Side-chain swaps in a minibinder against a bacterial TfoX N-terminal domain-containing protein

Target sequence: MPYNEFLADRVSQFLKEKNVNFFEKKMFGGLCFMVDDKMCVGVNRDEIMARINPDIYQVSLTRKGCKEMNFTGRPMKGFVFLTEEATDLDEDLHHWLNLALEYNPLAKSSKKKTSKN

Starting binder sequence: SFERELYAEYRAVVRDNELTPAEAAEVRRDLGRILARYRSGEGRLTRASVERIMFYLRLAKGAYLADQRAANQ

Structure prediction before any mutation:
Amino acid sequence: MPYNEFLADRVSQFLKEKNVNFFEKKMFGGLCFMVDDKMCVGVNRDEIMARINPDIYQVSLTRKGCKEMNFTGRPMKGFVFLTEEATDLDEDLHHWLNLALEYNPLAKSSKKKTSKN
Amino acid sequence: SFERELYAEYRAVVRDNELTPAEAAEVRRDLGRILARYRSGEGRLTRASVERIMFYLRLAKGAYLADQRAANQ
């Protein structure tokens, strides 16, 4: 049920090779890679959730294994699910990781995370 | 139970992202729609379904709402 550790290691290694400062956050069976205190990429089971530039969202959906997050029938522009087909080859995985890293400086973080009341 | 765990995570999402009442209500409706679809006659909630819901709520929905809030400022 937890995330695929091999897939997570592929993500981690790529970020390290790019000299990206990140930390990992475990939550509910998944692993999120936080860059600049913002969600960048999440790994859950054999799938990846990636935050990419909304301007390339529609064209990105045409790539193999890239799907909308439409759990409620209301997609979130810029947020994609990547199946095994999208990430199996390193070339394809790195494509998505580069897009997520490119968007990360533009993304907004959740404001003012507070201590628990 | 499954529902209690999901509600606890919903509360965490609201708290950790400082969602407004309107945003919190949106997340609660999303949770309700997801649960209704997984409880329909086509299937039942599975552990994998719960994990996908929680990943969606914790990571994607909160971040998306923060983006929308910033855009309105």

All structures and binding outcomes described here are computed predictions rather than measurements.

1. The variant E51N/Y56F outperforms the starting design in silico. In the binder's helix 3, Asn51 still lies against target Phe28 but gives up the salt bridge that Glu51 makes with target Arg45. Phe56 keeps the tyrosine's contacts with target Phe71 and Met76 and adds Met69. Shedding a hydroxyl may suit this nonpolar patch, though neither swap can be credited alone. The variant becomes the working design.

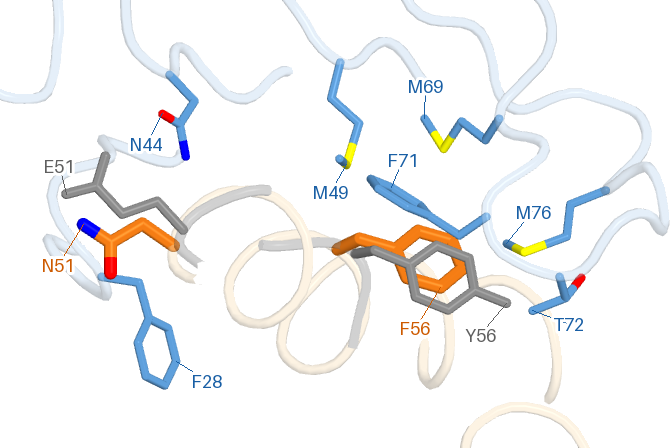
E51N/Y56F near target Phe28, Met69, Phe71 and Met76, with old side chains gray, new ones orange and target residues blue. Dashes in these pictures mark polar contacts in a single prediction; a bond that most other predictions lack is treated as absent in the text.

2. With R52W, predicted affinity is lower than for the working design. Binder Arg52, in helix 3, forms a salt bridge with target Glu47 while resting against Phe71 and Phe81. Tryptophan touches all three, plus target Asn44 and Met49, but cannot pair with the charge. The wider contact apparently fails to repay the lost salt bridge, and Arg52 stays.

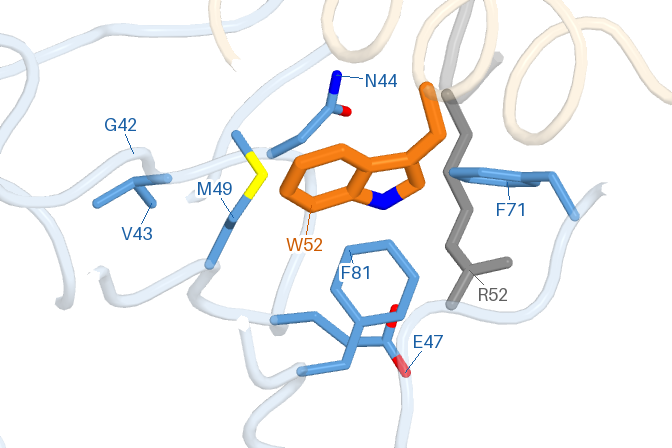
R52W among target Asn44, Glu47, Met49, Phe71 and Phe81.

3. D30H/A63Q underperforms by a wide margin in silico and is dropped. In the working design, Asp30 of helix 2 touches target Thr72, while Ala63 of helix 3 sits against target Phe79 and makes a backbone hydrogen bond to target Arg51. Glutamine may be too large for that spot, but the variant cannot be placed reliably on the target, so the cause is uncertain.

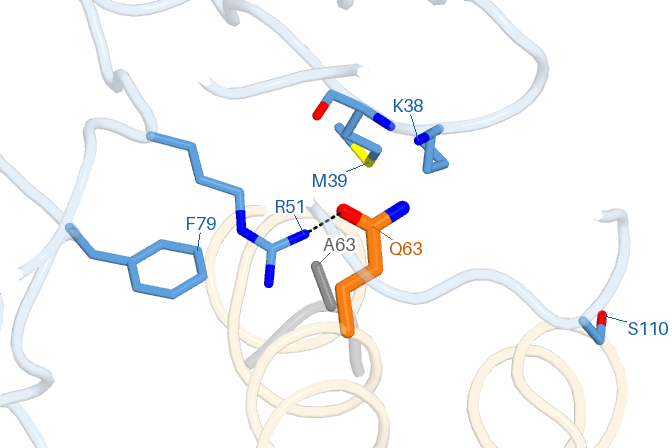
A63Q beside target Met39, Arg51 and Phe79.

4. T20E/L59F leaves predicted affinity about the same. Binder Thr20, in a loop, only grazes target Lys112, and Glu20 finds no lasting partner. In helix 3, Leu59 touches target Met27 and Cys32, whereas phenylalanine spreads over Cys32, Met39 through Gly42, and Met49 through Arg51. Losses nearby may offset this, as binder Phe55 leaves target Val43 and Asn44 and binder Ala63 loses its hydrogen bond. Neither swap is kept.

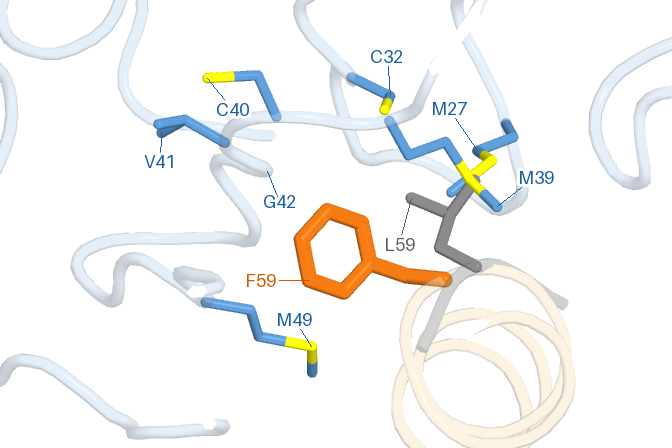
L59F with target Met27, Cys32, Met39 and Met49.

5. The pair A48S/F56N underperforms the working design in silico and is set aside. In helix 3, binder Ser48 turns the alanine's simple contact with target Arg45 into a hydrogen bond. Asn56 stays against target Met69 and Phe71 and trades Met76 for Phe81. A small polar amide is probably a poor substitute for an aromatic ring among these greasy side chains, although that swap is not tested alone.

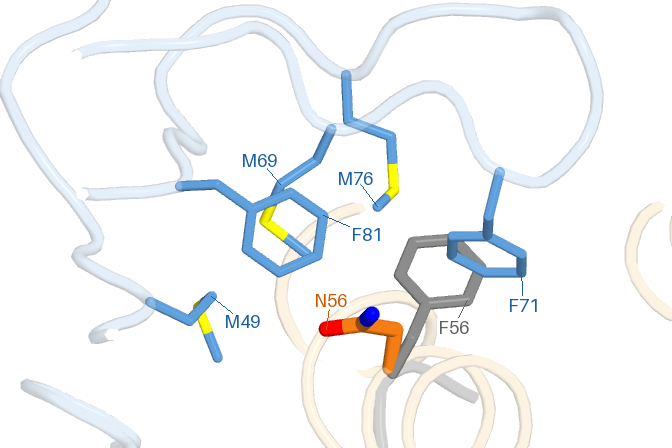
F56N amid target Met69, Phe71, Met76 and Phe81.

6. A60G/R69E lowers predicted affinity, so the working design stands. Binder Ala60, in helix 3, rests on target Met69 and Phe79, but glycine only brushes Met49, Met76 and Phe79. Farther along that helix, Glu69 ends the like-charge pairing of Arg69 with target Lys112 without gaining a stable contact. Glycine may cost both packing and helix stability, yet either swap could be responsible.

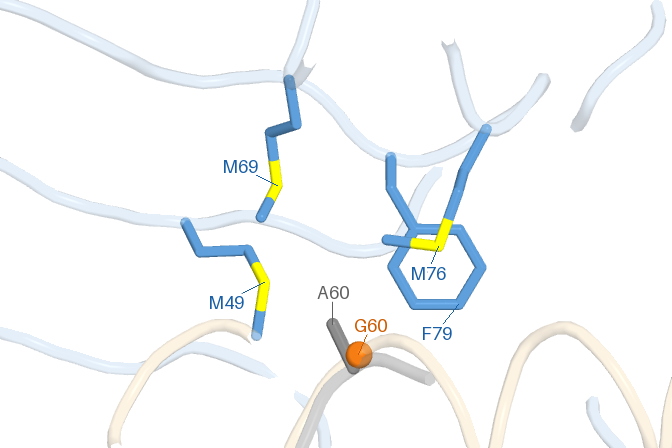
A60G facing target Met49, Met69, Met76 and Phe79.

7. On its own, R69I gives far lower predicted affinity. Binder Arg69 lies near the positive charge of target Lys112, so removing it might seem harmless, yet the isoleucine variant yields no trustworthy model of the complex. The contacts do not explain this result. Arg69 is retained.

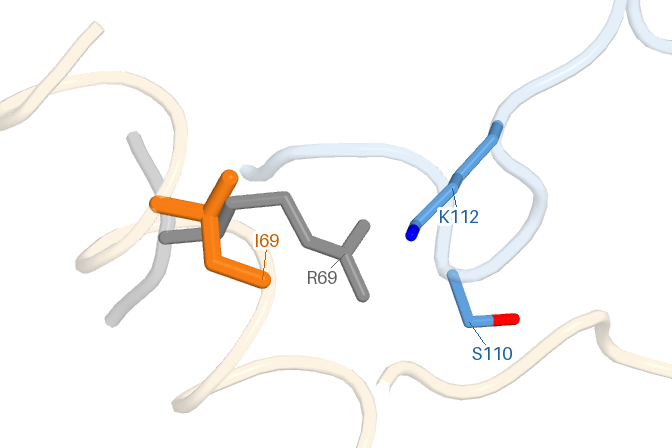
R69I near target Ser110 and Lys112, with the variant laid onto the working design's pose.

8. L59N outperforms the working design in silico and is carried forward. Where the binder's leucine meets target Met27 and Cys32, asparagine meets only Cys32. One helical turn away, binder Phe55 gains target Cys32 and releases Val43. Since the bulkier phenylalanine in variant 4 brings no net gain, a compact polar residue may fit position 59 better, perhaps by letting Phe55 settle.

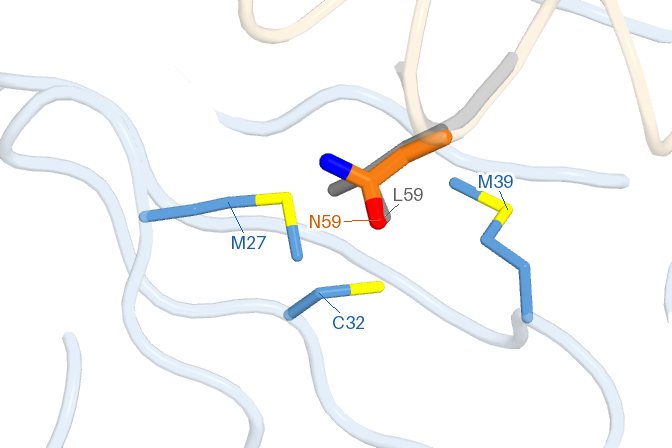
L59N next to target Met27, Cys32 and Met39.

9. E18W/R58I performs about level with the working design in silico. Binder Glu18, in a loop, has no regular partner, while tryptophan reaches target Phe23, Lys25, Met34, Asp37 and Lys111. In helix 3, Ile58 keeps the arginine's contact with target Phe28 but loses Met27. Binder Arg37 also loses its hydrogen bond to the backbone of target Phe71. Gains and losses may cancel, and neither swap is adopted.

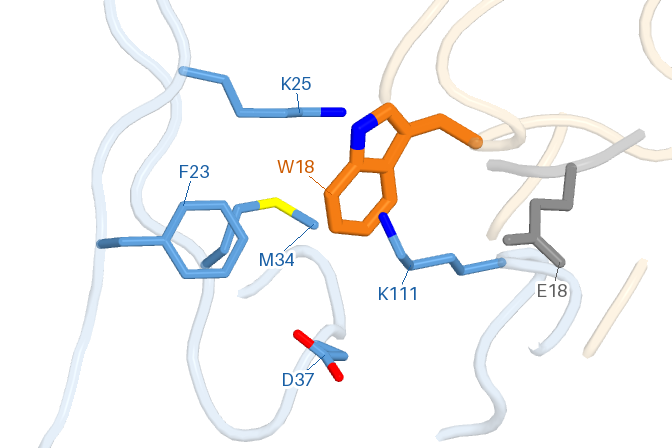
E18W with target Phe23, Lys25, Met34, Asp37 and Lys111, the old binder laid onto the new pose.

10. For R37N/Y64L, predicted affinity is much lower, and both swaps are discarded. Binder Arg37 reaches from helix 2 to the backbone of target Phe71, and Tyr64 of helix 3 covers target Met76 and Phe79. Shorter side chains could plausibly weaken both attachments, but the variant's placement is too uncertain to show what changes.

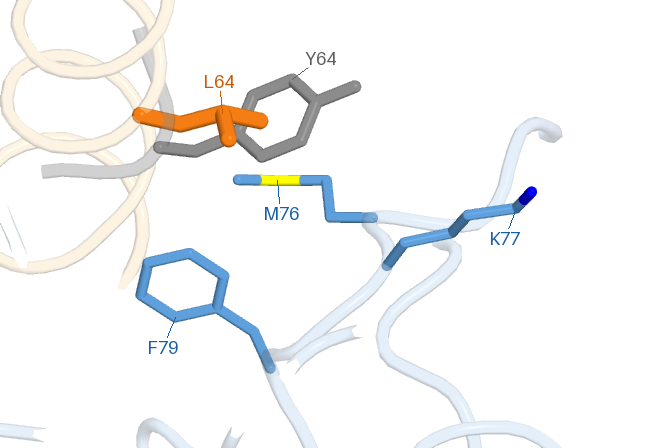
Y64L beside target Met76, Lys77 and Phe79.

11. The single swap D30R underperforms heavily in silico. Binder Asp30 lies against target Thr72, whereas arginine leans on target Phe71 and hydrogen bonds to the backbone of Asn70 and Phe71. Binder Arg37 loses its own bond to that Phe71 backbone, and binder Arg33 leaves target Thr72. Another arginine on this face of helix 2 appears to compete with those already there. Asp30 stays.

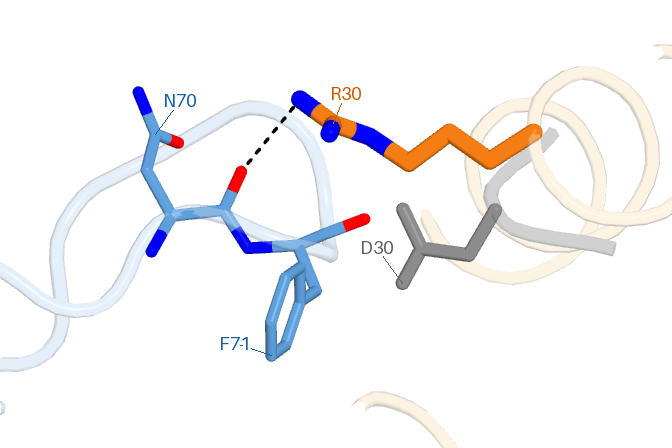
D30R with target Asn70 and Phe71, the old binder laid onto the new pose.

12. E18G/A60P sharply lowers predicted affinity and is not taken up. Binder position 18 makes no persistent target contact as either glutamate or glycine. Pro60 touches target Met39, Met49 and Met69, compared with Met69 and Phe79 for alanine. Proline lacks the backbone hydrogen that a helix needs, so distortion of helix 3 is a likely cause, though a looser loop could contribute.

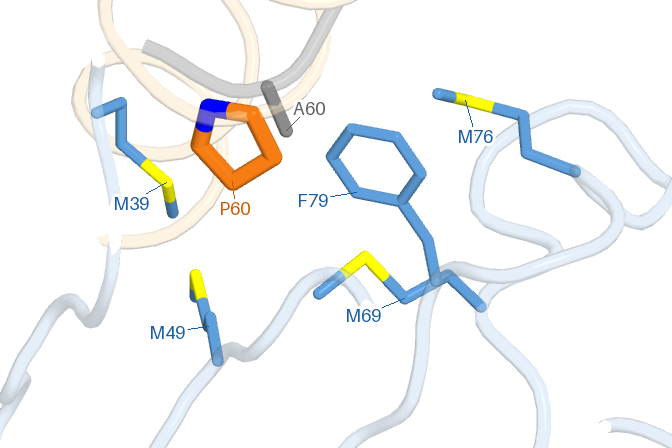
A60P among target Met39, Met49, Met69 and Phe79.

13. With E23I, the binder greatly underperforms the working design in silico. Neither glutamate nor isoleucine at this helix 2 position holds a contact with the target, so the interface offers no explanation. Glu23 is kept.

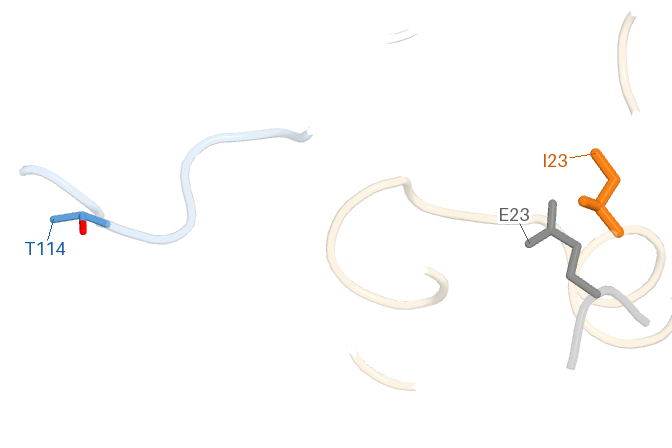
E23I shown with target Thr114.

14. F55I/A63E has far lower predicted affinity and is rejected. Binder Phe55 lies across target Met27, Gly30, Leu31, Cys32, Gly42, Asn44 and Met49. Isoleucine adds target Phe28 but loses both glycines, Leu31 and Cys32. Binder Glu63 gains a salt bridge with target Arg51 while giving up the alanine's contact with Phe79. A flat ring may suit the surface that the glycines leave open, and position 63 may need to stay small, but the two effects cannot be separated.

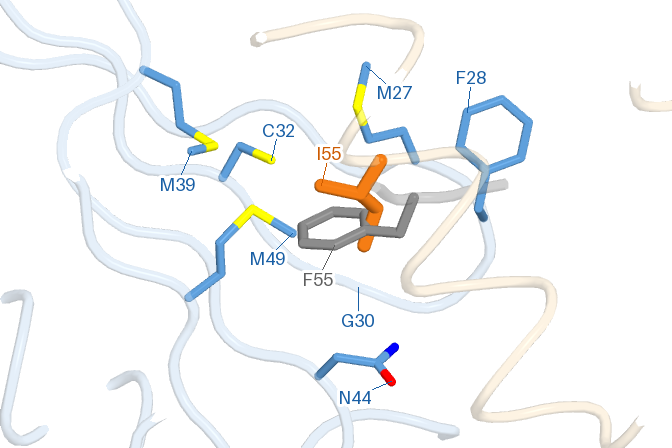
F55I over target Met27, Phe28, Gly30, Cys32 and Met49.

15. A60I/G62V gives higher predicted affinity, and both swaps join the working design. Binder Ile60 keeps the alanine's contacts with target Met69 and Phe79 and extends to Met39 and Met49. Also in helix 3, Val62 rests against target Ser110, which glycine hardly reaches, and binder Asn59 gains a hydrogen bond to target Lys25. Better filling of a methionine-rich hollow is one plausible reason, and a steadier helix without glycine is another.

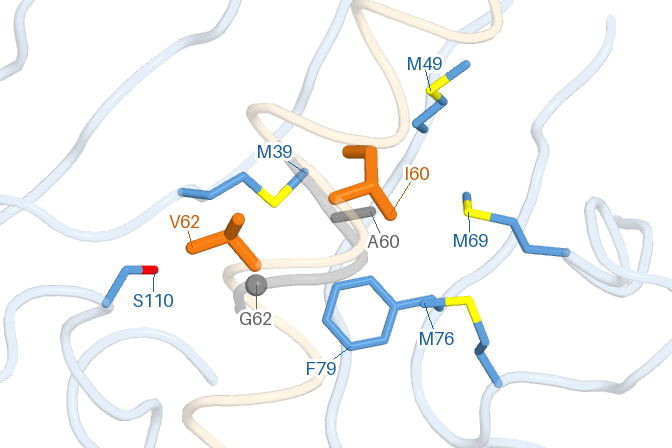
A60I/G62V with target Met39, Met49, Met69, Phe79 and Ser110.

16. D67Y underperforms the updated working design in silico. Binder Asp67, late in helix 3, forms a salt bridge with target Arg51 and hydrogen bonds to target Tyr103 and the Lys108 backbone. Tyrosine exchanges all of these for a contact with target Pro54. This polar site seems to call for a short carboxylate, and Asp67 remains.

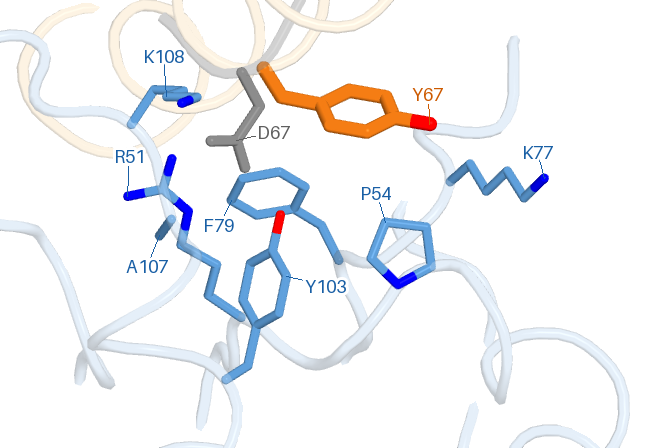
D67Y near target Arg51, Pro54, Tyr103 and Lys108.

17. I34L/N59D leads to lower predicted affinity and is not kept. In helix 2, binder Leu34 touches target Phe71 and Thr72 just as isoleucine does. Binder Asp59 stays against target Cys32 and turns the hydrogen bond with Lys25 into a salt bridge. Meanwhile binder Arg52 loses target Phe81, and binder Phe55 loses target Gly42. Stripping water from a charge at position 59 may cost more than the salt bridge returns, though the new shape at position 34 could also matter.

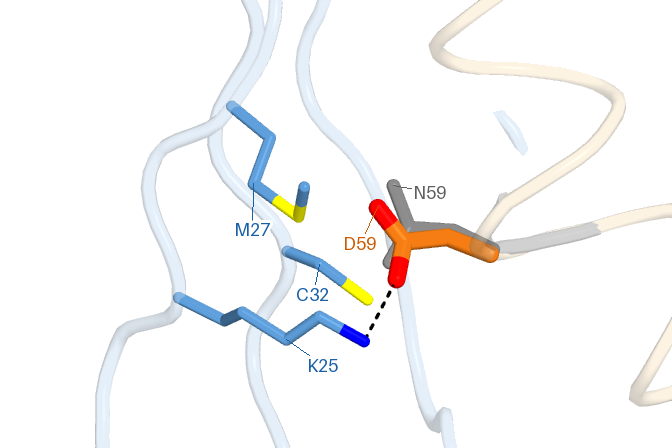
N59D beside target Lys25, Met27 and Cys32.

18. With E9L/R33L, predicted affinity is essentially unchanged. Binder position 9, in helix 1, touches target Phe28 as either residue. In helix 2, Leu33 keeps target Thr72 and loses the arginine's close approach to target Arg74. Binder Arg29 now comes near that same positive charge, which may cancel any relief from repulsion. The working design is left as it is.

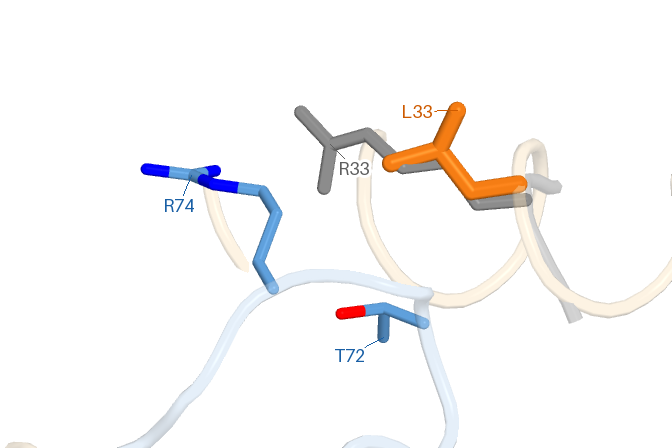
R33L alongside target Thr72 and Arg74.

The best design of the series is variant 15, which carries E51N/Y56F/L59N/A60I/G62V. It far outperforms the starting design in silico, and its interface is predicted with confidence.

Final binder sequence: SFERELYAEYRAVVRDNELTPAEAAEVRRDLGRILARYRSGEGRLTRASVNRIMFFLRNIKVAYLADQRAANQ

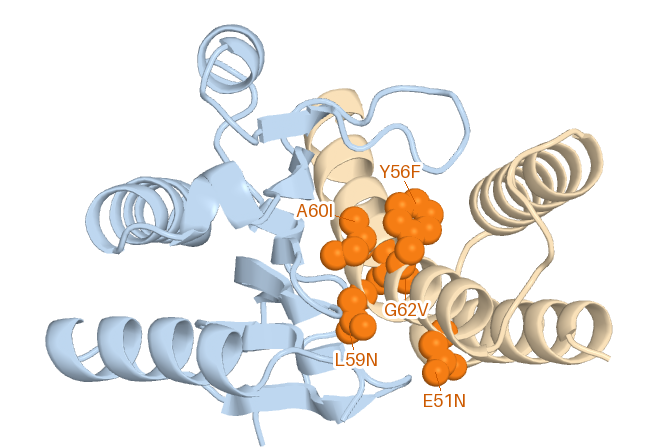
The whole final complex, with the target pale blue, the binder pale orange and side chains that differ from the start as orange spheres.

Against this target, the predictions favor a binder whose helix 3 presents a hydrophobic center. Phe55 lays a flat ring over target Gly30, Cys32 and Gly42, and Phe56 sets a nonpolar ring among target Met69, Phe71 and Met76. Ile60 reaches target Met39, Met49, Met69 and Phe79, while small Ala63 and aromatic Tyr64 also meet that Phe79. Alongside these, binder Asn51 touches target Phe28 and binder Val62 touches target Ser110. These preferences come from paired swaps, so the share of each is inferred.

Around that center, single swaps favor specific polar residues on the binder: Arg52 opposite target Glu47, Asp67 opposite target Arg51 and Tyr103, and a compact, neutral Asn59 near target Lys25 and Cys32. Helix 2 holds the target loop from Asn70 to Arg74 through binder Asp30, Ile34 and Arg37, while its position 33 appears more tolerant.

The predictions disfavor trading either salt bridge for an aromatic ring and placing arginine at binder position 30. Variants with glycine or proline at 60, larger polar residues at 63, isoleucine at 55, asparagine at 56 or aspartate at 59 also fare worse, each in company with another swap. Binder Glu23 and Arg69 are best left alone, even though their contacts do not reveal why. A larger area of contact does not by itself raise predicted affinity, and added bulk seems to help only where it fits without displacing its neighbors.